# Notes on a three-helix minibinder against a T9SS sorting domain

The target is a T9SS type A sorting domain-containing protein from Kaistella. Domains of this kind mark proteins for export through the type IX secretion system.

Target sequence: MALDNIKVYENVLATQNATKSTLKFYPNPVKDILTISDVKEISSYTIFDISGKKVLSNSAKTSKLELNVSQLKPGMYVVKANSDGVLKTFKFIKK

Starting binder sequence: SPRARMRRIILAMIRGLRRVVARARRTGDAPAVRRTHMQMLLVLIDNPDPELERELDRITDEFMAEQ

Computed backbone of the complex, before any changes:
Amino acid sequence: MALDNIKVYENVLATQNATKSTLKFYPNPVKDILTISDVKEISSYTIFDISGKKVLSNSAKTSKLELNVSQLKPGMYVVKANSDGVLKTFKFIKK
Amino acid sequence: SPRARMRRIILAMIRGLRRVVARARRTGDAPAVRRTHMQMLLVLIDNPDPELERELDRITDEFMAEQ
């Protein structure tokens, strides 16, 4: 029941919310340095692993942030970045 | 209507996370809360909804602070 409702939500939202963010991140997959850039200043970030645990977090004061992720294990990660007071969330693959 | 359906789906996600939290309080299964929250964040990556994301974060953070 709950999983079926989540799948319907995904389909409906994908149709209605196909607007792209101005935040960019590269490379993906990444080995050592993840670059995160936006048109506005990034003031903080948090990186989570797939279990939901925070693995990196810090403040920032730049529109182009270069993160050393070389010590992270290979896998998928989720980032929450605060850009101009707006929380922007994306995923990347660490290789 | 599309708007009314979307509202019901948003409420279902909030209620679903709250049910997992309630179960975790009884069972001690905090990892289930983190996994469910992460699954919901992955949905929101492709379908941004900042207000819903903040509420899901709040529910999870309140639970984790109690652990």
């Amino acid at each position: 029941m709950a999983l079926d409702n989540i799948k319907v939500y995904e389909n409906v939202l994908a149709t209605q919310n196909a607007t792209k963010s101005t935040l960019k991140f590269y490379p993906n997959p990444v080995k050592d340095i993840l670059t995160i850039s936006d048109v506005k200043e990034i003031s903080s970030y948090t990186i989570f692993d797939i279990s939901g645990k925070k693995v990196l977090s810090n403040s920032a004061k730049t529109s182009k942030l270069e993160l050393n992720v070389s010590q992270l294990k290979p896998g998928m990660y989720v980032v929450k970045a605060n850009s101009d007071g707006v929380l922007k969330t994306f995923k990347f693959i660490k290789k | 209507s599309p708007r009314a359906r979307m509202r019901r789906i948003i409420l279902a996600m909030i209620r679903g996370l709250r049910r997992v939290v309630a179960r975790a309080r009884r069972t001690g299964d905090a990892p289930a809360v983190r996994r469910t929250h992460m699954q919901m964040l992955l949905v929101l990556i492709d379908n941004p909804d900042p207000e819903l994301e903040r509420e899901l974060d709040r529910i999870t953070d309140e639970f984790m602070a109690e652990q």

Everything here was computed, not measured: the structures are models, and the outcomes are binding predictions taken from how a model scored each interface.

## The starting design and how it sits

The binder is a 67-residue bundle of three helices. In the starting model, helix 2 lay across the target's strands. Its Met38 reached target Phe48, Ile50, Gly52 and Val78, and its Ile45 covered Val78, Thr89, Phe90 and Lys91. Between them, Leu41 rested on Lys80 and Leu42 on Met76, while Arg34 sat against Gly52 in a target loop. From helix 3, the acids Glu53 and Asp57 both formed salt bridges with target Lys80, and Glu53 also hydrogen-bonded to Thr89. Helix 1 lay toward the target's N-terminal segment, where Met6, Ile9, Ile10 and Met13 touched Val8, Tyr9 or Leu13.

Each step below was built on the best design so far, called the baseline.

## Helix 1 and the target's Ser51 loop

The first step paired Met6→Gln in helix 1 with Asp49→Ala in the loop between helices 2 and 3. Predicted affinity fell sharply, and the baseline stayed as it was. Met6 had packed against target Leu13; Gln6 held no steady contact, perhaps because its polar amide suits a nonpolar neighbor less well. Asp49 had only grazed Tyr9. The whole pose also moved, costing Leu41 and Glu53 their contacts with Lys80, so the two edits cannot be separated.

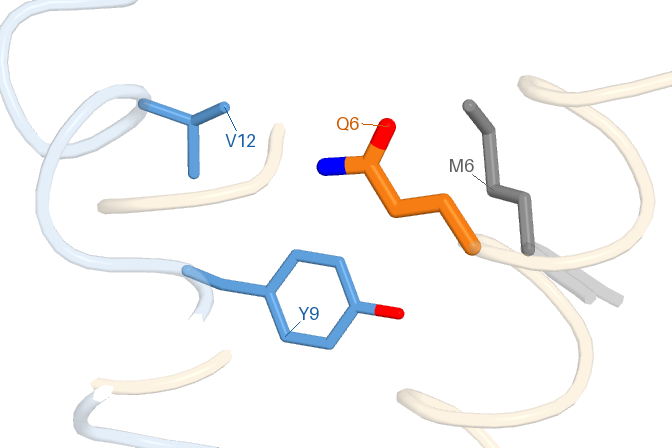
Met6→Gln, with the old binder laid onto the new pose, near target Tyr9 and Val12; the old side chain is gray, the new one orange and the target's residues blue. The close-ups each come from a single predicted structure, whose polar contacts are dashed; the description keeps to bonds found in a majority of the models.

Next came Arg35→Lys + Met38→Val, both in helix 2. This pair came out ahead in the prediction and became the baseline. Val38 kept Ile50, Gly52 and Val78 but gave up Phe48, as might be expected of a shorter side chain. Residue 35, which had hardly met the target, now shared a backbone-to-backbone hydrogen bond with Ser51, a contact that does not depend on the lysine side chain itself. The pose shifted too, and which edit helped is unknown.

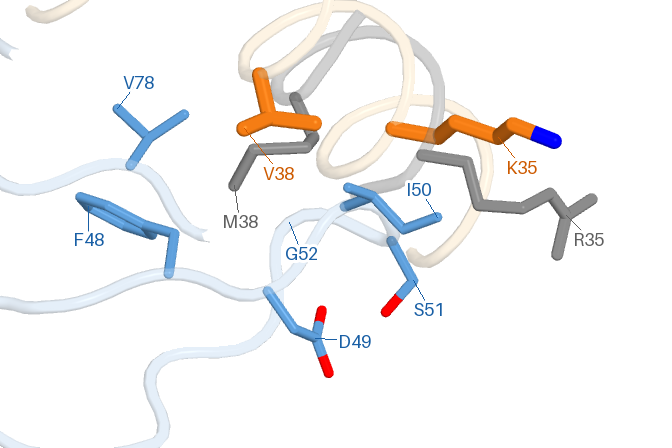
Arg35→Lys and Met38→Val beside target Phe48, Asp49, Ile50, Ser51, Gly52 and Val78.

Met13→Gln + Ala30→Lys followed, one edit in helix 1 and the other near the start of helix 2. The pair fell far behind in the prediction, so the baseline was kept. Neither position held a steady target contact before or after. The shifted pose even gained a salt bridge between binder Asp46 and target Lys91, so the contacts do not explain the drop.

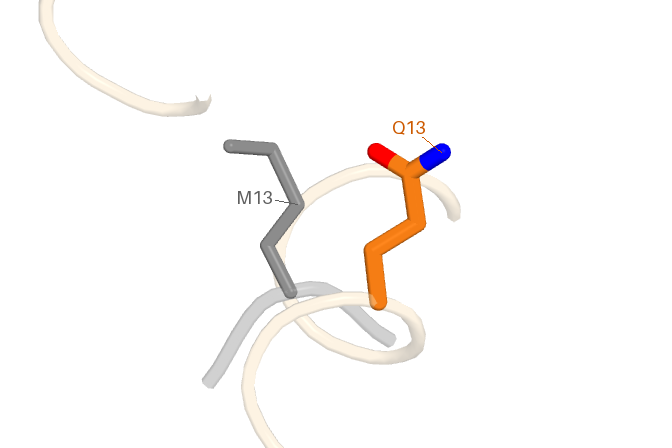
Met13→Gln, with the old binder laid onto the new pose; no target residue is close enough to be drawn.

## Helix 2 and the turn into helix 3

The next step joined Gly16→Ile in helix 1 to Met40→Leu + Leu44→Glu in helix 2. Predicted affinity dropped by a large margin, leaving the baseline in place. None of the three positions touched the target steadily in either model. The damage showed elsewhere: Val38 and Ile45 lost Val78, and Glu53 lost its salt bridge with Lys80. A charge at position 44, where a nonpolar side chain had been, may have contributed, but the other two edits remain possible causes.

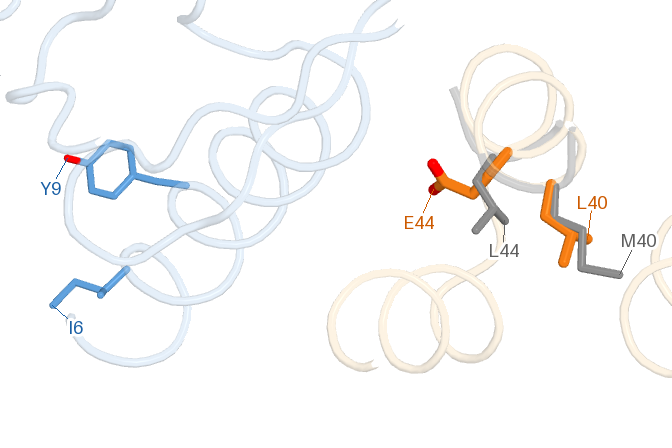
Met40→Leu and Leu44→Glu near target Ile6 and Tyr9.

Helix 1 was edited again with Met13→Leu + Arg19→Lys. The prediction was essentially level, and the baseline did not change. Leu13 gained packing on target Asn5, Ile6 and Tyr9, as a nonpolar side chain can, and neighboring Met6 and Ile9 gained contacts as well. Against that, Leu41 lost Lys80. Position 19 stayed clear of the target. More contact in this region did not bring a better prediction.

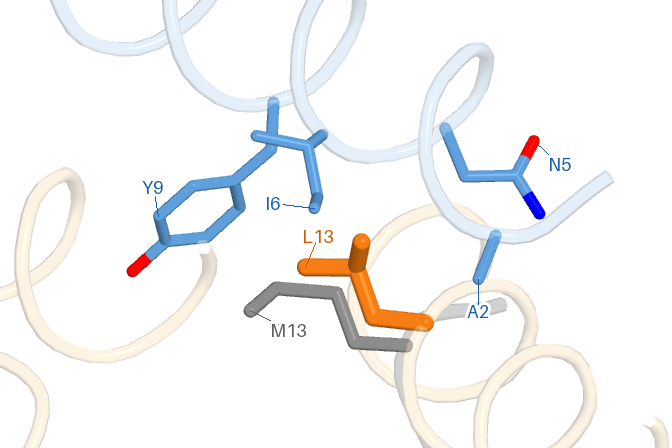
Met13→Leu near target Ala2, Asn5, Ile6 and Tyr9.

Val38→Ile + Ile45→Leu + Asp57→Phe came next, altering two helix 2 contacts and one in helix 3. The combination ranked far behind the baseline, which stood. The model did not settle on a trustworthy placement, so no new contacts can be read. One likely cost is at position 57, where an uncharged Phe cannot replace the salt bridge to Lys80. The changes at 38 and 45 may also have mattered.

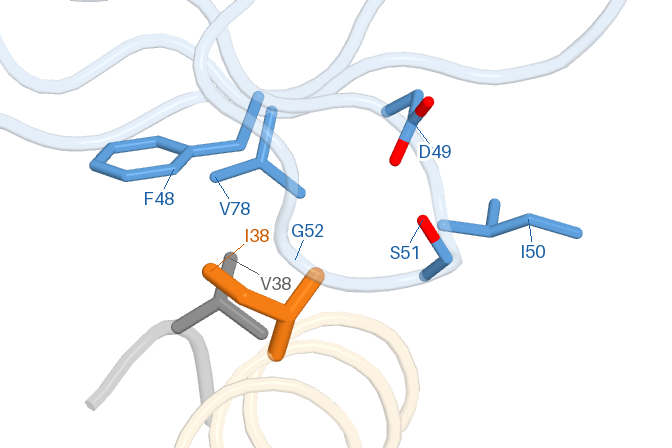
Val38→Ile beside target Phe48, Asp49, Ile50, Ser51, Gly52 and Val78.

The following step was Arg34→Tyr + Ile45→Trp + Asn47→Tyr. Its predicted affinity was much lower, and the baseline carried on. Arg34 had packed on Gly52, and Ile45 on Val78, Thr89, Phe90 and Lys91; Asn47, in the loop after helix 2, had no steady contact. The variant's placement was again unreliable. Trp45 may simply have been too bulky for ground that Ile45 already covered, though this step cannot isolate it.

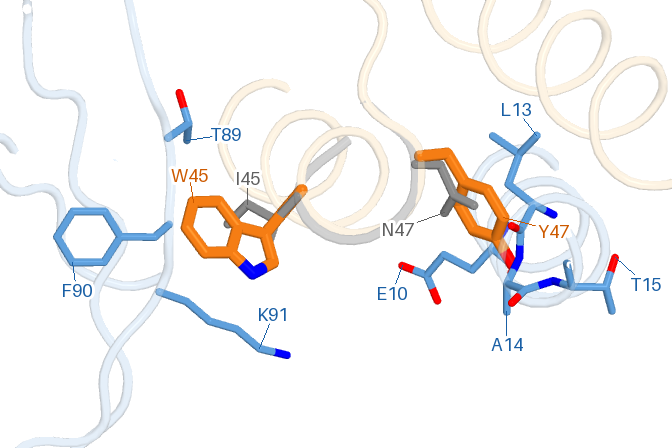
Ile45→Trp and Asn47→Tyr, with the variant laid onto the earlier design's pose, near target Glu10, Leu13, Ala14, Thr15, Thr89, Phe90 and Lys91.

Then Lys35→Asp + Ile45→Val + Pro48→Ser were made together. They came out far behind, and the baseline was retained. Lys35 had shared its backbone hydrogen bond with Ser51, Ile45 had packed across the Phe90 strand, and Pro48 had no steady contact. Without a dependable pose for the variant, the loss cannot be assigned to any of the three.

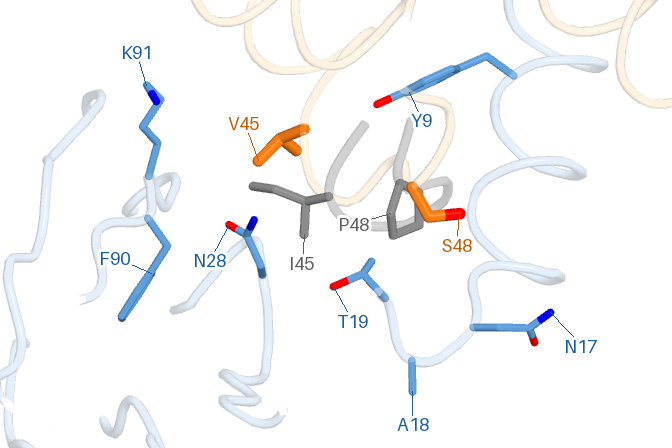
Ile45→Val and Pro48→Ser near target Tyr9, Asn17, Ala18, Thr19, Asn28, Phe90 and Lys91.

## The face over Phe48, Gly52 and Lys80

His37→Trp + Val38→Met changed two adjacent residues of helix 2. Predicted affinity rose, and the pair became the baseline. His37 had made no steady contact, whereas Trp37 packed on Phe48, Gly52 and Lys80; its broad aromatic surface is a plausible source of the gain. Met38 regained Phe48 while keeping Ile50, Gly52 and Val78. Leu41 added Thr89, although Leu42 lost Met76 and Lys91. The two edits were never tested apart.

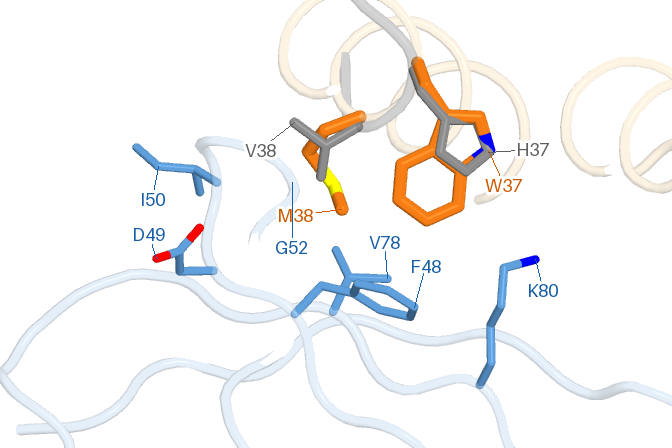
His37→Trp and Val38→Met, with the old binder laid onto the new pose, beside target Phe48, Asp49, Ile50, Gly52, Val78 and Lys80.

The next pair was Leu41→Val in helix 2 and Asp49→Asn in the following loop. It trailed the baseline by a wide margin and was not carried forward. Leu41 had packed on Val78, Lys80 and Thr89, and the shorter Val may not have filled that space. Binder Asp49 had no steady contact. The new pose was too uncertain to confirm either edit's part.

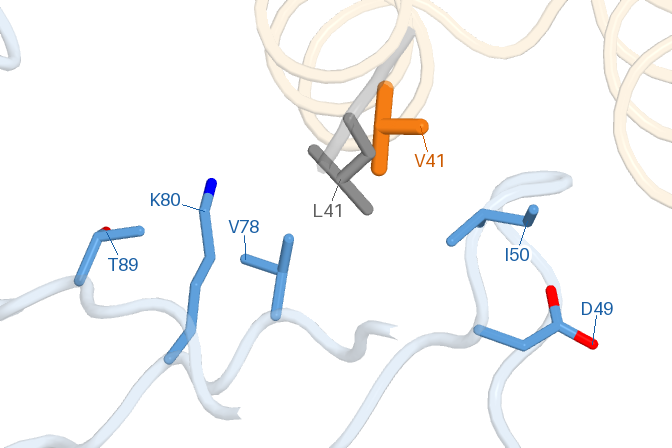
Leu41→Val near target Asp49, Ile50, Val78, Lys80 and Thr89.

Lys35→Arg + Met40→Ile in helix 2 were then combined with Thr60→Phe in helix 3. The trio came out ahead in the prediction and became the baseline. Yet Arg35, like Lys35 before it, only grazed Ser51, and positions 40 and 60 stayed off the target. The pose shifted and Met6 lost Leu13. Nothing in the contacts accounts for the improvement.

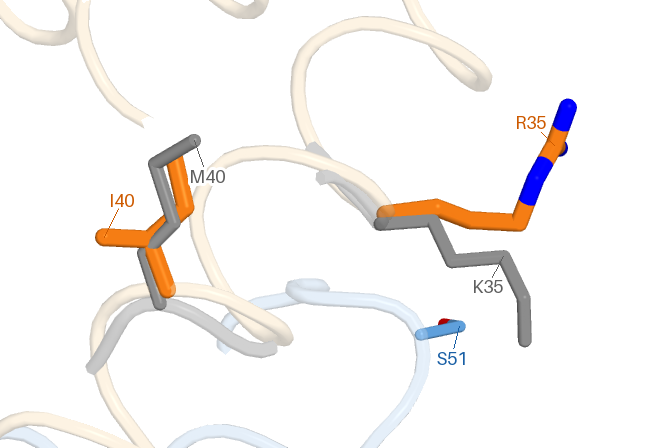
Lys35→Arg and Met40→Ile near target Ser51.

## Around Phe90 and Lys91

Arg35→Ile + Ile45→Val was a step of two helix 2 edits. The prediction barely moved, and the baseline stayed. Ile35 packed on Ser51, while the smaller Val45 kept Phe90 and Lys91 but lost Val78 and Thr89. Leu42 picked up Val78. These gains and losses may have offset one another; in this pairing, at least, Val45 was tolerated.

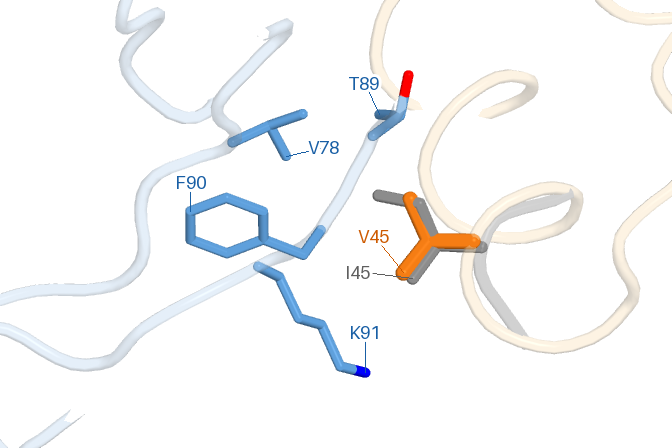
Ile45→Val near target Val78, Thr89, Phe90 and Lys91.

Ala30→Lys returned, this time with Gln67→Asn at the binder's C-terminal end. Predicted affinity was about the same, so the baseline was unchanged. Neither position touched the target before or after, which fits the flat result. It also makes Ala30→Lys a less likely culprit in the earlier pairing with Met13→Gln, though that was made on a different baseline.

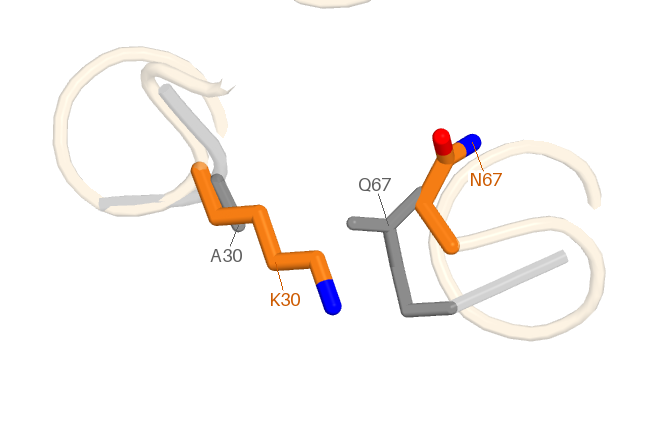
Ala30→Lys and Gln67→Asn; no target residue is close enough to be drawn.

Met38→His + Asp46→Phe + Asp57→Trp altered three contact positions at once. Predicted affinity fell heavily, and the baseline held. Asp46 had bridged to Lys91 and Asp57 to Lys80, so the step removed two negative charges facing target lysines, a likely part of the loss. His38 also replaced a Met that had packed on Phe48, Ile50, Gly52 and Val78. The variant had no reliable pose to divide the blame.

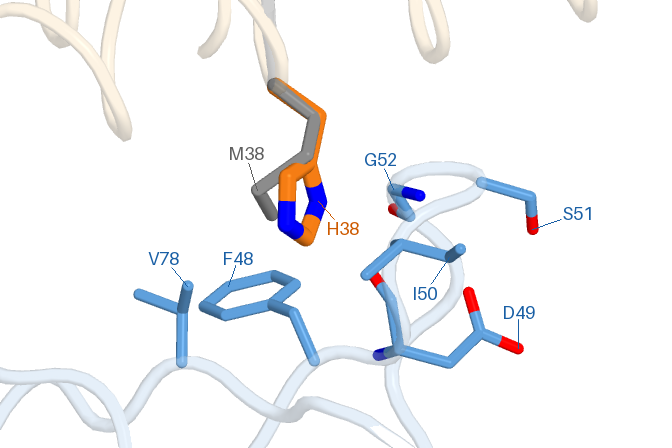
Met38→His, with the variant laid onto the earlier design's pose, beside target Phe48, Asp49, Ile50, Ser51, Gly52 and Val78.

## Arg34, Leu41 and the acids facing Lys80

Arg34→Gln + Leu41→Ile + Asp57→Gln went in together. The result was far behind the baseline, which remained. This time the contacts could be read. Gln34 still packed on Gly52 and hydrogen-bonded to its backbone, but lost Lys53. Ile41 exchanged Thr89 for Val78 and kept Lys80. Gln57 hydrogen-bonded to Lys80, but being neutral it could not form a salt bridge. Glu53 lost both its salt bridge and its hydrogen bond to Thr89, so weaker charge pairing around Lys80 is a reasonable inference.

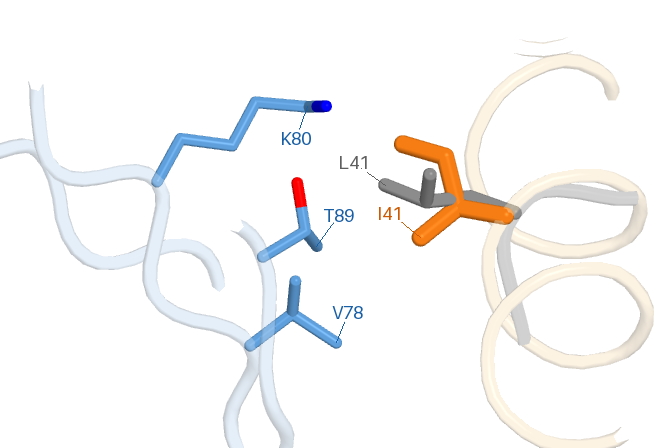
Leu41→Ile near target Val78, Lys80 and Thr89.

Arg34→Asn + Ile45→Trp was the next step. It too fell far short in the prediction, and the baseline was kept. Arg34 had packed on Gly52 and Lys53, a reach that the shorter Asn may lack. Trp45 again stood where Ile45 had covered Val78, Thr89, Phe90 and Lys91. With no dependable pose, neither edit can be singled out.

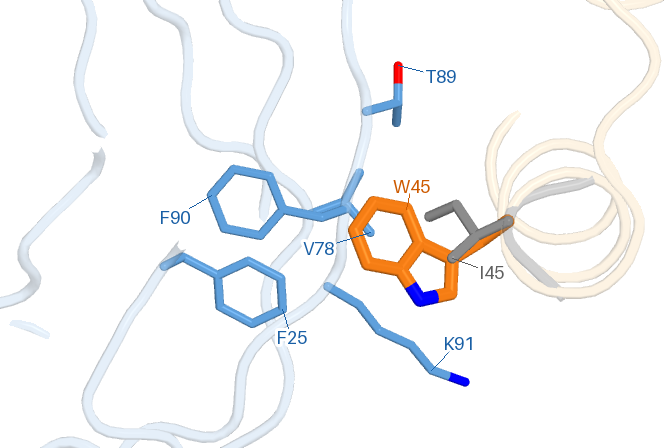
Ile45→Trp, with the variant laid onto the earlier design's pose, near target Phe25, Val78, Thr89, Phe90 and Lys91.

Leu41→Phe + Leu42→Ile in helix 2 were joined by Glu53→Lys in helix 3. Predicted affinity dropped steeply, and the baseline stood. Glu53 had bridged to Lys80 and hydrogen-bonded to Thr89; Lys53 on the binder would instead set positive charge against positive charge, a probable penalty. Leu41 had packed on Lys80 and Thr89, while Leu42 had only light contact. The pose was unreliable, so the share of each edit is open.

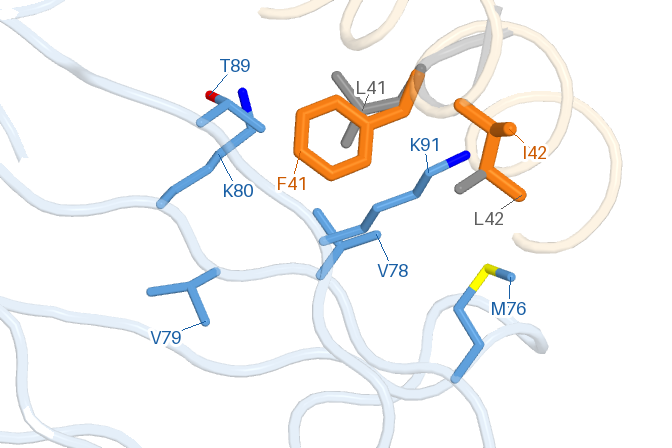
Leu41→Phe and Leu42→Ile, with the variant laid onto the earlier design's pose, near target Met76, Val78, Val79, Lys80, Thr89 and Lys91.

## The finished design

The best design was therefore the one reached with Lys35→Arg + Met40→Ile + Thr60→Phe. Residues 35 and 38 had returned to their original Arg and Met, so it differs from the start only by His37→Trp, Met40→Ile and Thr60→Phe. Its predicted affinity is far higher than the starting design's, and its modelled interface is confident.

Final binder sequence: SPRARMRRIILAMIRGLRRVVARARRTGDAPAVRRTWMQILLVLIDNPDPELERELDRIFDEFMAEQ

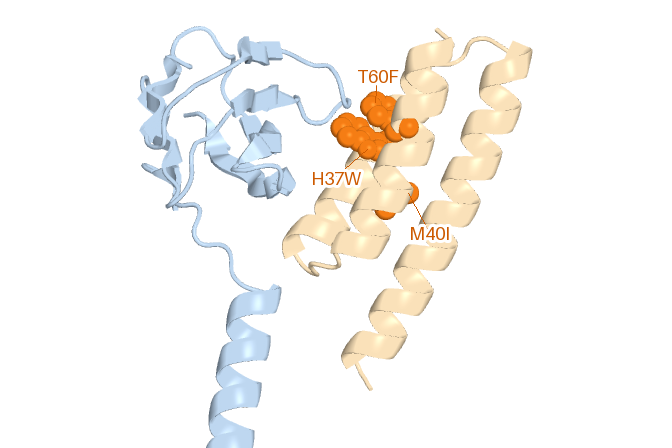
The whole final complex, with the target pale blue, the binder pale orange and the side chains that differ from the start shown as orange spheres.

## What this target wants from a binder

The predictions favor a helix laid across the target's strands, with nonpolar side chains at its center and acids near the lysines. Position 37 suits a large aromatic: Trp37 covers Phe48, Gly52 and Lys80, though its gain came alongside Val38→Met. At 38, Met makes the widest contact, but Val also appeared in an improved design, so the choice between them is unsettled. Leu is the safest choice at 41, since Val, Ile and Phe all appeared in steps that fell far behind, always with other edits. At 45, Ile is favored and Val can be tolerated, while Trp fell far behind in both its combinations.

Acids are best kept at 46, 53 and 57, where they pair with Lys91 and Lys80. Every step that removed one lost heavily, though never as a lone edit. Arg34 is also worth keeping over Gly52 and Lys53; Tyr, Gln and Asn each appeared only in losing combinations.

What to avoid, on these predictions, is neutral or positive replacements facing the lysines, and a trade of helix 2's established packing for extra contact by helix 1. The benefit that came with Ile40 and Phe60 is real only as a prediction and has no explanation in the contacts, so it is a weaker guide for other designs.